Substitutions in an antibody Fv designed against an HPr-like protein

The starting design was an antibody Fv that lay across a largely helical face of the putative catabolite repression HPr-like protein from Kyrpidia spormannii, using loops from both chains. All structures and outcomes here reflect how a structure prediction model saw the interface; none was measured at the bench.

Target sequence: MMTVQYLYSETVTVQRALTPEQTLEIVRMATRYDSEIQFRKYFFQGEAPLGGLTREANGKSVLGMLSLNLAKGDRVEIMTYGTDGDVALRTMVDFLQET

Starting design, numbered sequentially along each chain: VH: EVQLVQSGAEVKKPGASVKVSCKASGYTSTFDYIYWVRQAPGQGLEWIGEIGLGTGYTNFNEKFKSRATLTVDTSTSTAYLELSSLRSEDTAVYYCARYYYGYYWGQGTLVTVSS VL: DIQMTQSPSSLSASVGDRVTITCKASQNIEIFVAWFQQKPGKAPKGLIYSNSFLQSGVPSRFSGSGSGTDFTLTISSLQPEDFATYYCQQDLYLPSTFGQGTKVEIK

Computed backbone of the complex, before any changes:
């Protein structure tokens, strides 16, 4: 059987600092999907990116996700790979962009 | 506290289907999951599957995947479990449980399958 | 599937006793264990989620600890309403799985 799999990606700005409990919820939600899920935090000096400088974590890893220390204003790219990656990505983005 | 209210007890013959409802009252979130778990008389707990309230995305225990259907009606905050091709070993109390920063259980629905 | 093994299967205790129940996972589940209380004829009641977070309305005498594969539920001072069966659950990997239960009885 031939399966078509896609890479999905979206960059978001974190709307508020995440507590450890909220970070654990991200991991719990991520584990519901078969797709691989990666978070990439970009670093900026003012409005300019600090070229190439990133910190990455597996969305299904507690230690990895806690190490990102996601705070309000952080630029984060979420990348998903797999057949359910579109739903996985939407869930992660919506959680980070809660108003 | 979020309350889950399930439909009433059912008596079914082998080979029939049953559809159990689970209505969430109070505040719910699009990130909520509704779990379905059953408990046969005198036995432990067995996870059937789950459905995301906002996404409709489902996961199943492989044991039930061919016979179980999970749906959600977001307008009424009601989740449904349909289990087909019932057998006597499907006699159990069927629970729904909501997960969002903790687990909140419905009162249970007894399904009796007798020949 | 991840096996959750509870110890002991049953125990007898008196009001005021400190009670500990352990749960061992067959694989590393980090901190994604939950604990439930169930009385005869009643639905389970959530106590602890994500290892150490107390659910709303649950008395502070209940606590959870552990990580990886070994987890403990502690009742610091057993009360008359605490005589019940207790279950652990892992909810990191699918299918979610439960321990076989620990019955806490009046001594």

Two target arginines occupied the centre of the site. Light Asp91 formed salt bridges with target Arg28 and Arg32, and heavy Glu50 also paired with the latter. Around them, heavy Phe31 rested against target Met29, Asp94, Phe95 and Glu98, and light Phe32 against target Val27, Arg28 and Val62. Heavy Tyr57 reached target Asp84 on one flank, while light Tyr49 and Phe53 met target Glu21 on the other.

Heavy Tyr33Phe/Thr55Ile/Tyr57Arg with light Tyr49Phe was predicted to impair binding relative to the start. Both phenylalanines lacked the tyrosine hydroxyl, and the hydrogen bonds to target Tyr33 and Glu21 disappeared. Heavy Ile55 stayed against target Val87, and heavy Arg57 formed a salt bridge with target Asp84. The missing hydroxyls may have contributed to the loss, although neither was tested alone.

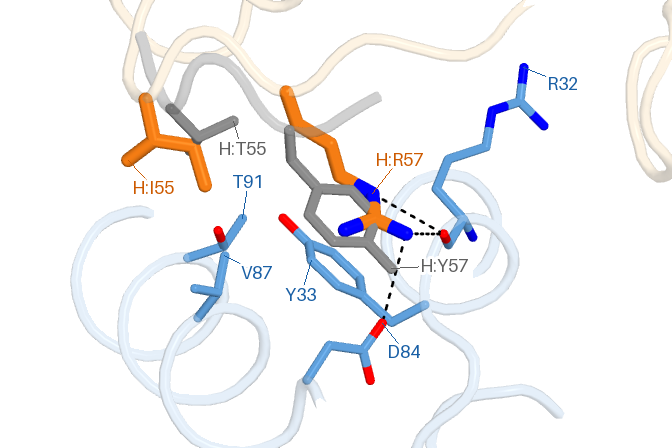
Heavy Tyr57Arg/Thr55Ile near target Arg32, Tyr33, Asp84 and Val87, with old side chains gray, new ones orange and target residues blue. Each close-up shows one of several predicted models, with close polar atoms joined by dashes; the text counts only contacts that most of the models share.

With heavy Tyr35Asp/Tyr57Gln and light Phe32Gln/Phe53Lys, predicted affinity decreased sharply. The tyrosines had hydrogen-bonded to target Arg32 and Asp84, and the phenylalanines had covered a surface including target Leu24, Val27 and Val62. The variant could not be placed reliably, so its contacts were unknown, but exchanging rings for polar groups probably sacrificed much of that packing.

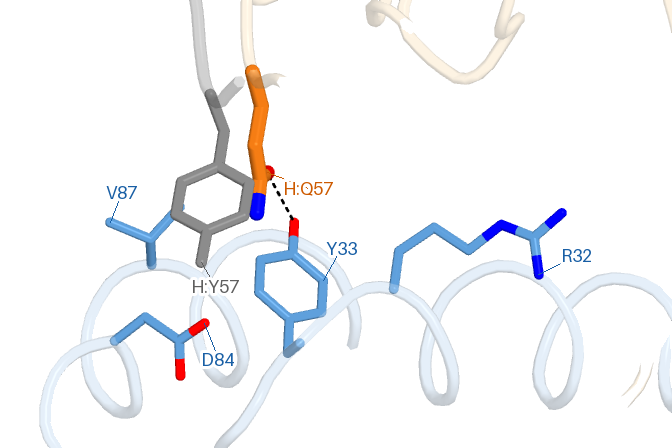
Heavy Tyr57Gln with target Arg32, Tyr33, Asp84 and Val87.

Heavy Thr30Lys/Tyr101Leu was predicted to improve binding and became the running best. The threonine had made no lasting contact, whereas the longer, positively charged lysine formed a salt bridge with target Asp94. The leucine kept the tyrosine's contacts with target Glu21 and Glu25. Elsewhere, heavy Tyr100 settled against target Glu25 and Phe95, and heavy Tyr33 lost its hydrogen bond. The contributions of the two substitutions could not be separated.

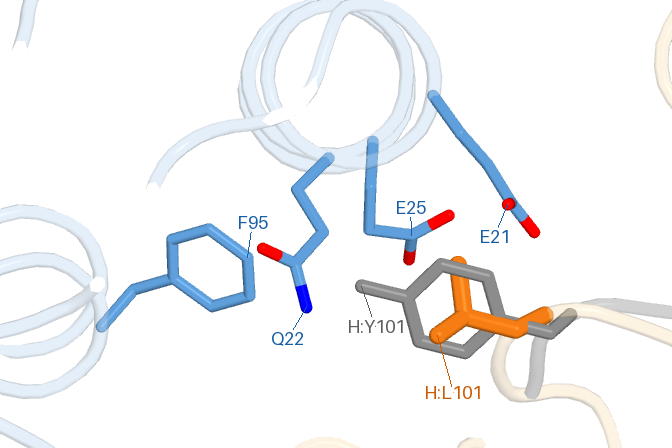
Heavy Tyr101Leu with target Glu21, Gln22, Glu25 and Phe95.

Heavy Gly52Phe was predicted to strengthen binding further and was carried forward. The glycine had offered no side chain, while the new ring lay against target Met29 and Thr91. Heavy Tyr33 also took over the contact with that methionine from heavy Phe31. The gain belonged to this single substitution, and probably came from burying the nonpolar methionine and part of the threonine.

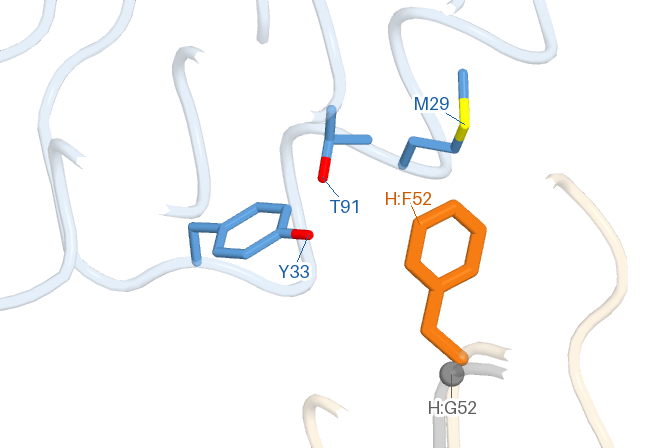
Heavy Gly52Phe beside target Met29, Tyr33 and Thr91.

Heavy Tyr57Arg alone left predicted affinity about the same and was not kept. The arginine replaced a hydrogen bond to target Asp84 with a salt bridge and bonded to the backbone of target Arg32. However, it gave up contact with target Val87, and heavy Asn59 lost its own bond to that backbone, suggesting an even trade.

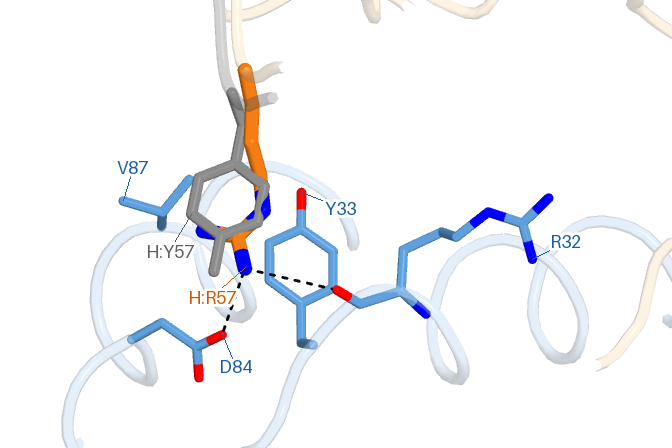
Heavy Tyr57Arg beside target Arg32, Tyr33, Asp84 and Val87.

The heavy Gly56Arg design performed much like the running best in silico and was set aside. Neither residue engaged the target steadily, so the added charge apparently found no partner.

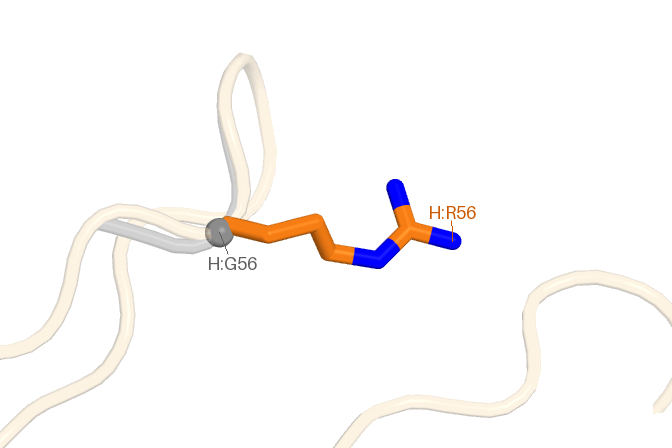
Heavy Gly56Arg, with no target residue close enough to be drawn.

Heavy Tyr57Trp/Tyr99Asn with light Phe53Asn/Asp91Gln underperformed by a wide margin in silico, and no dependable arrangement of the complex emerged. Heavy Tyr99 had lain against target Glu25 and Arg28, and light Asp91 had paired with both central arginines. Glutamine cannot form those salt bridges, a plausible cost, though the replaced aromatic residues may have mattered as well.

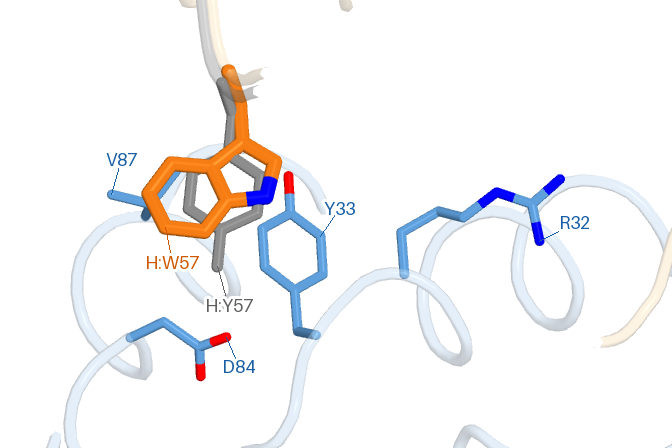
Heavy Tyr57Trp near target Arg32, Tyr33, Asp84 and Val87.

Light Ile29Val made no appreciable difference to predicted binding and was not retained. It trimmed one carbon from a side chain that had no persistent target contact before or after.

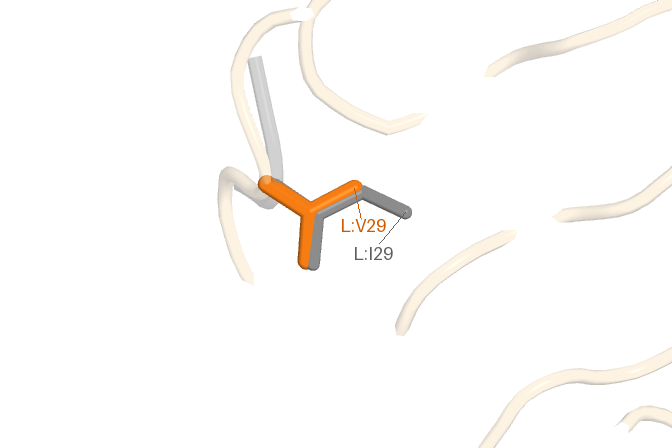
Light Ile29Val, with no target residue within drawing range.

The design carrying heavy Phe52Thr/Asn59Ala/Tyr100Leu and light Leu94Glu was predicted to bind far more weakly. It removed the rings that had covered target Met29, Thr91, Glu25 and Phe95, along with a hydrogen bond and a leucine contact at target Arg32. Its position on the target was too uncertain to interpret. Losing heavy Phe52 probably contributed, given that residue's earlier benefit.

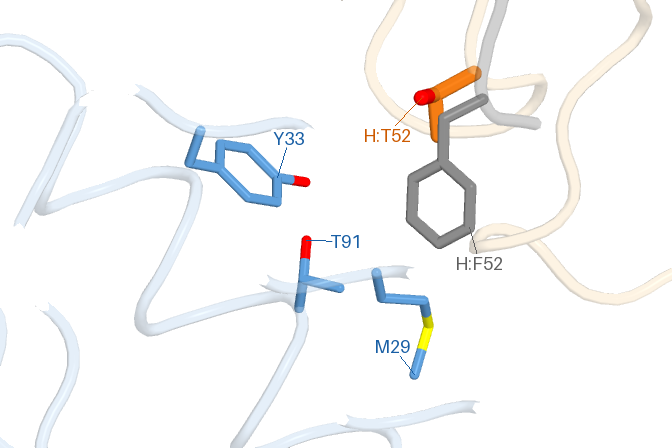
Heavy Phe52Thr laid onto the earlier design's pose, with target Met29, Tyr33 and Thr91.

Heavy Tyr35Leu with light Leu94Glu was predicted to weaken binding. The tyrosine had hydrogen-bonded to target Arg28 and Arg32, and its replacement held neither. Light Leu94 had rested against target Arg32, but the glutamate only grazed it and formed no salt bridge. An opposite charge nearby apparently could not make up for the lost contacts.

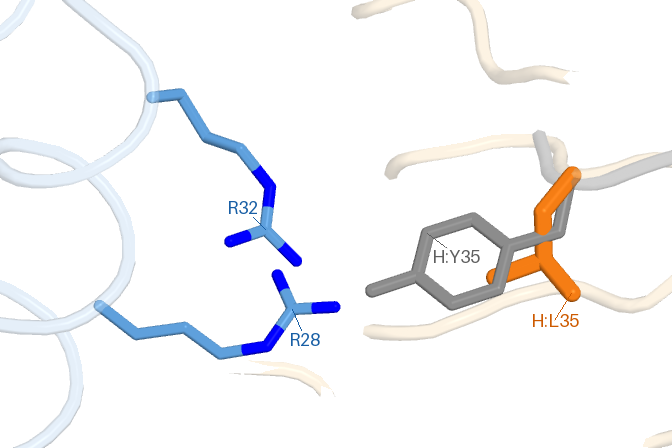
Heavy Tyr35Leu with target Arg28 and Arg32.

Predicted affinity held roughly steady with light Phe53Arg, and the running best stayed in place. The arginine kept the contact with target Glu21 and added a salt bridge, while light Tyr49 lost its packing there. Ion pairs at an interface's edge compete with water, which may explain the lack of benefit.

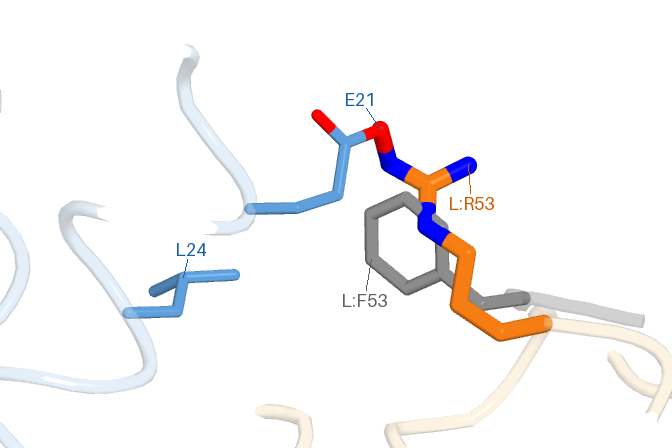
Light Phe53Arg beside target Glu21 and Leu24.

Light Phe32Val/Asp91Gly underperformed the running best in silico. The phenylalanine had spanned target Leu24, Val27, Arg28 and Val62, whereas the shorter valine made no steady contact. The glycine preserved a backbone hydrogen bond to target Arg32 but lost the salt bridges to both arginines. Lost packing, lost charge or both could have been responsible.

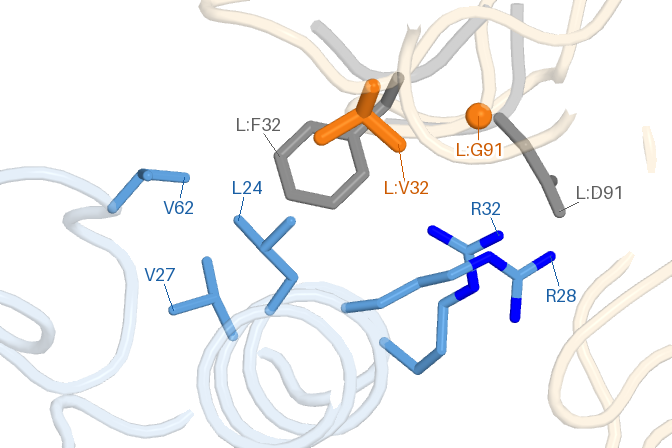
Light Phe32Val/Asp91Gly with target Leu24, Val27, Arg28, Arg32 and Val62.

Heavy Tyr57Arg/Leu101Ile was predicted to bind about as tightly as the running best and was not adopted. The arginine again paired with target Asp84 and left target Val87. The isoleucine stayed against target Glu21 but exchanged target Glu25 for Gln22, so contacts seemed to be redistributed without net gain.

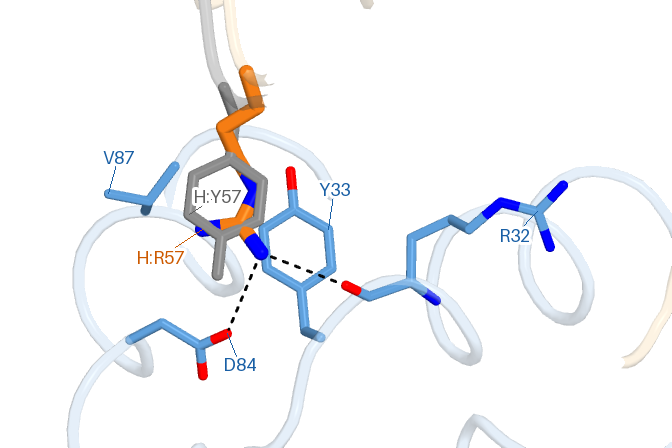
Heavy Tyr57Arg with target Arg32, Tyr33, Asp84 and Val87.

Light Phe53Gly left predicted binding essentially unchanged and was not kept. Removing the ring ended this position's contact with target Glu21, while light Leu92 gained a backbone hydrogen bond to target Arg32. Since phenylalanine, arginine and glycine performed alike, the side chain here probably contributed little.

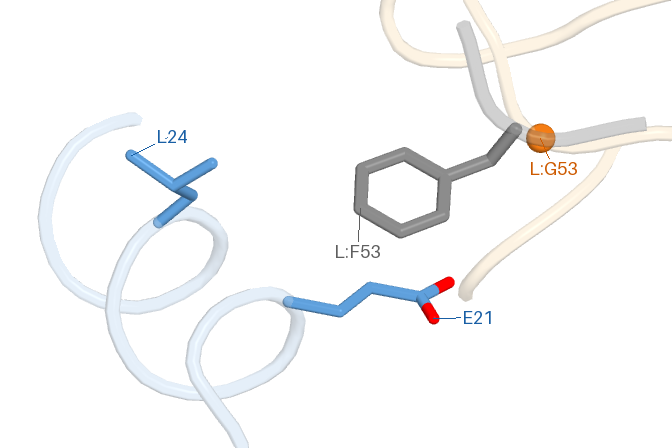
Light Phe53Gly near target Glu21 and Leu24.

With heavy Asp32Ser/Gly54Leu/Tyr57Arg/Tyr103Thr, predicted affinity increased, and the design became the running best. Heavy Leu54 reached target Thr91, which the glycine had not, and heavy Arg57 paired with target Asp84. Heavy positions 32 and 103 had no stable target contact just before or after the change. Heavy Leu101 gained contact with target Gln22 and a backbone hydrogen bond to target Glu25, although heavy Tyr35, heavy Asn59 and light Tyr49 lost hydrogen bonds. Because the arginine alone had been neutral, the new leucine was a plausible contributor, but no design isolated it.

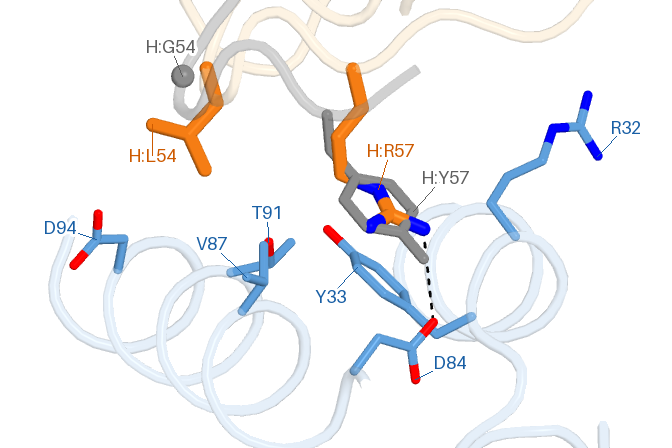
Heavy Tyr57Arg/Gly54Leu with target Tyr33, Asp84, Val87, Thr91 and Asp94.

This design was the best overall and was predicted to bind far more tightly than the start. It carried heavy Thr30Lys/Asp32Ser/Gly52Phe/Gly54Leu/Tyr57Arg/Tyr101Leu/Tyr103Thr and an unchanged light chain. Its interface was modelled with confidence, although the salt bridge from heavy Lys30 was no longer among its contacts.

Final design: VH: EVQLVQSGAEVKKPGASVKVSCKASGYTSKFSYIYWVRQAPGQGLEWIGEIFLLTGRTNFNEKFKSRATLTVDTSTSTAYLELSSLRSEDTAVYYCARYYLGTYWGQGTLVTVSS VL: DIQMTQSPSSLSASVGDRVTITCKASQNIEIFVAWFQQKPGKAPKGLIYSNSFLQSGVPSRFSGSGSGTDFTLTISSLQPEDFATYYCQQDLYLPSTFGQGTKVEIK

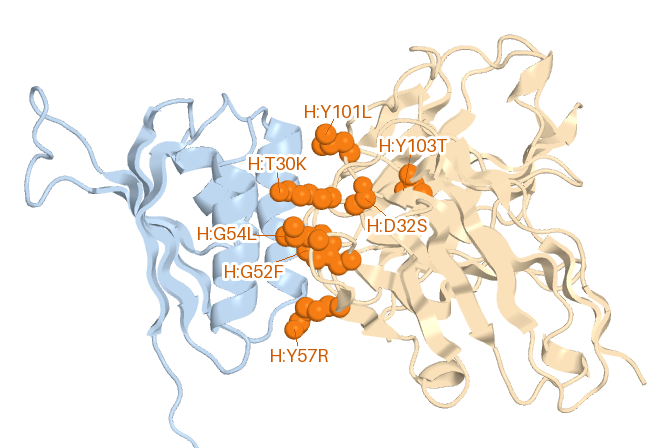
The whole final complex, with the target pale blue, the binder pale orange and side chains that differ from the start as orange spheres.

The predictions favored a binder that met target Arg28 and Arg32 with well-placed acids, light Asp91 and heavy Glu50, supported by aromatic residues at light 32 and heavy 35 and 99. That evidence came from contacts and combined substitutions. They also favored nonpolar bulk over target Met29, Thr91 and Phe95, most clearly phenylalanine at heavy 52, accompanied by heavy Phe31, Leu54 and Tyr100. Heavy 57 accepted tyrosine or arginine opposite target Asp84, and light 53 tolerated very different residues; a new salt bridge at either flank brought no predicted gain alone. The changes to avoid were combinations that shrank the central aromatic side chains, made them polar or removed the charge of light Asp91.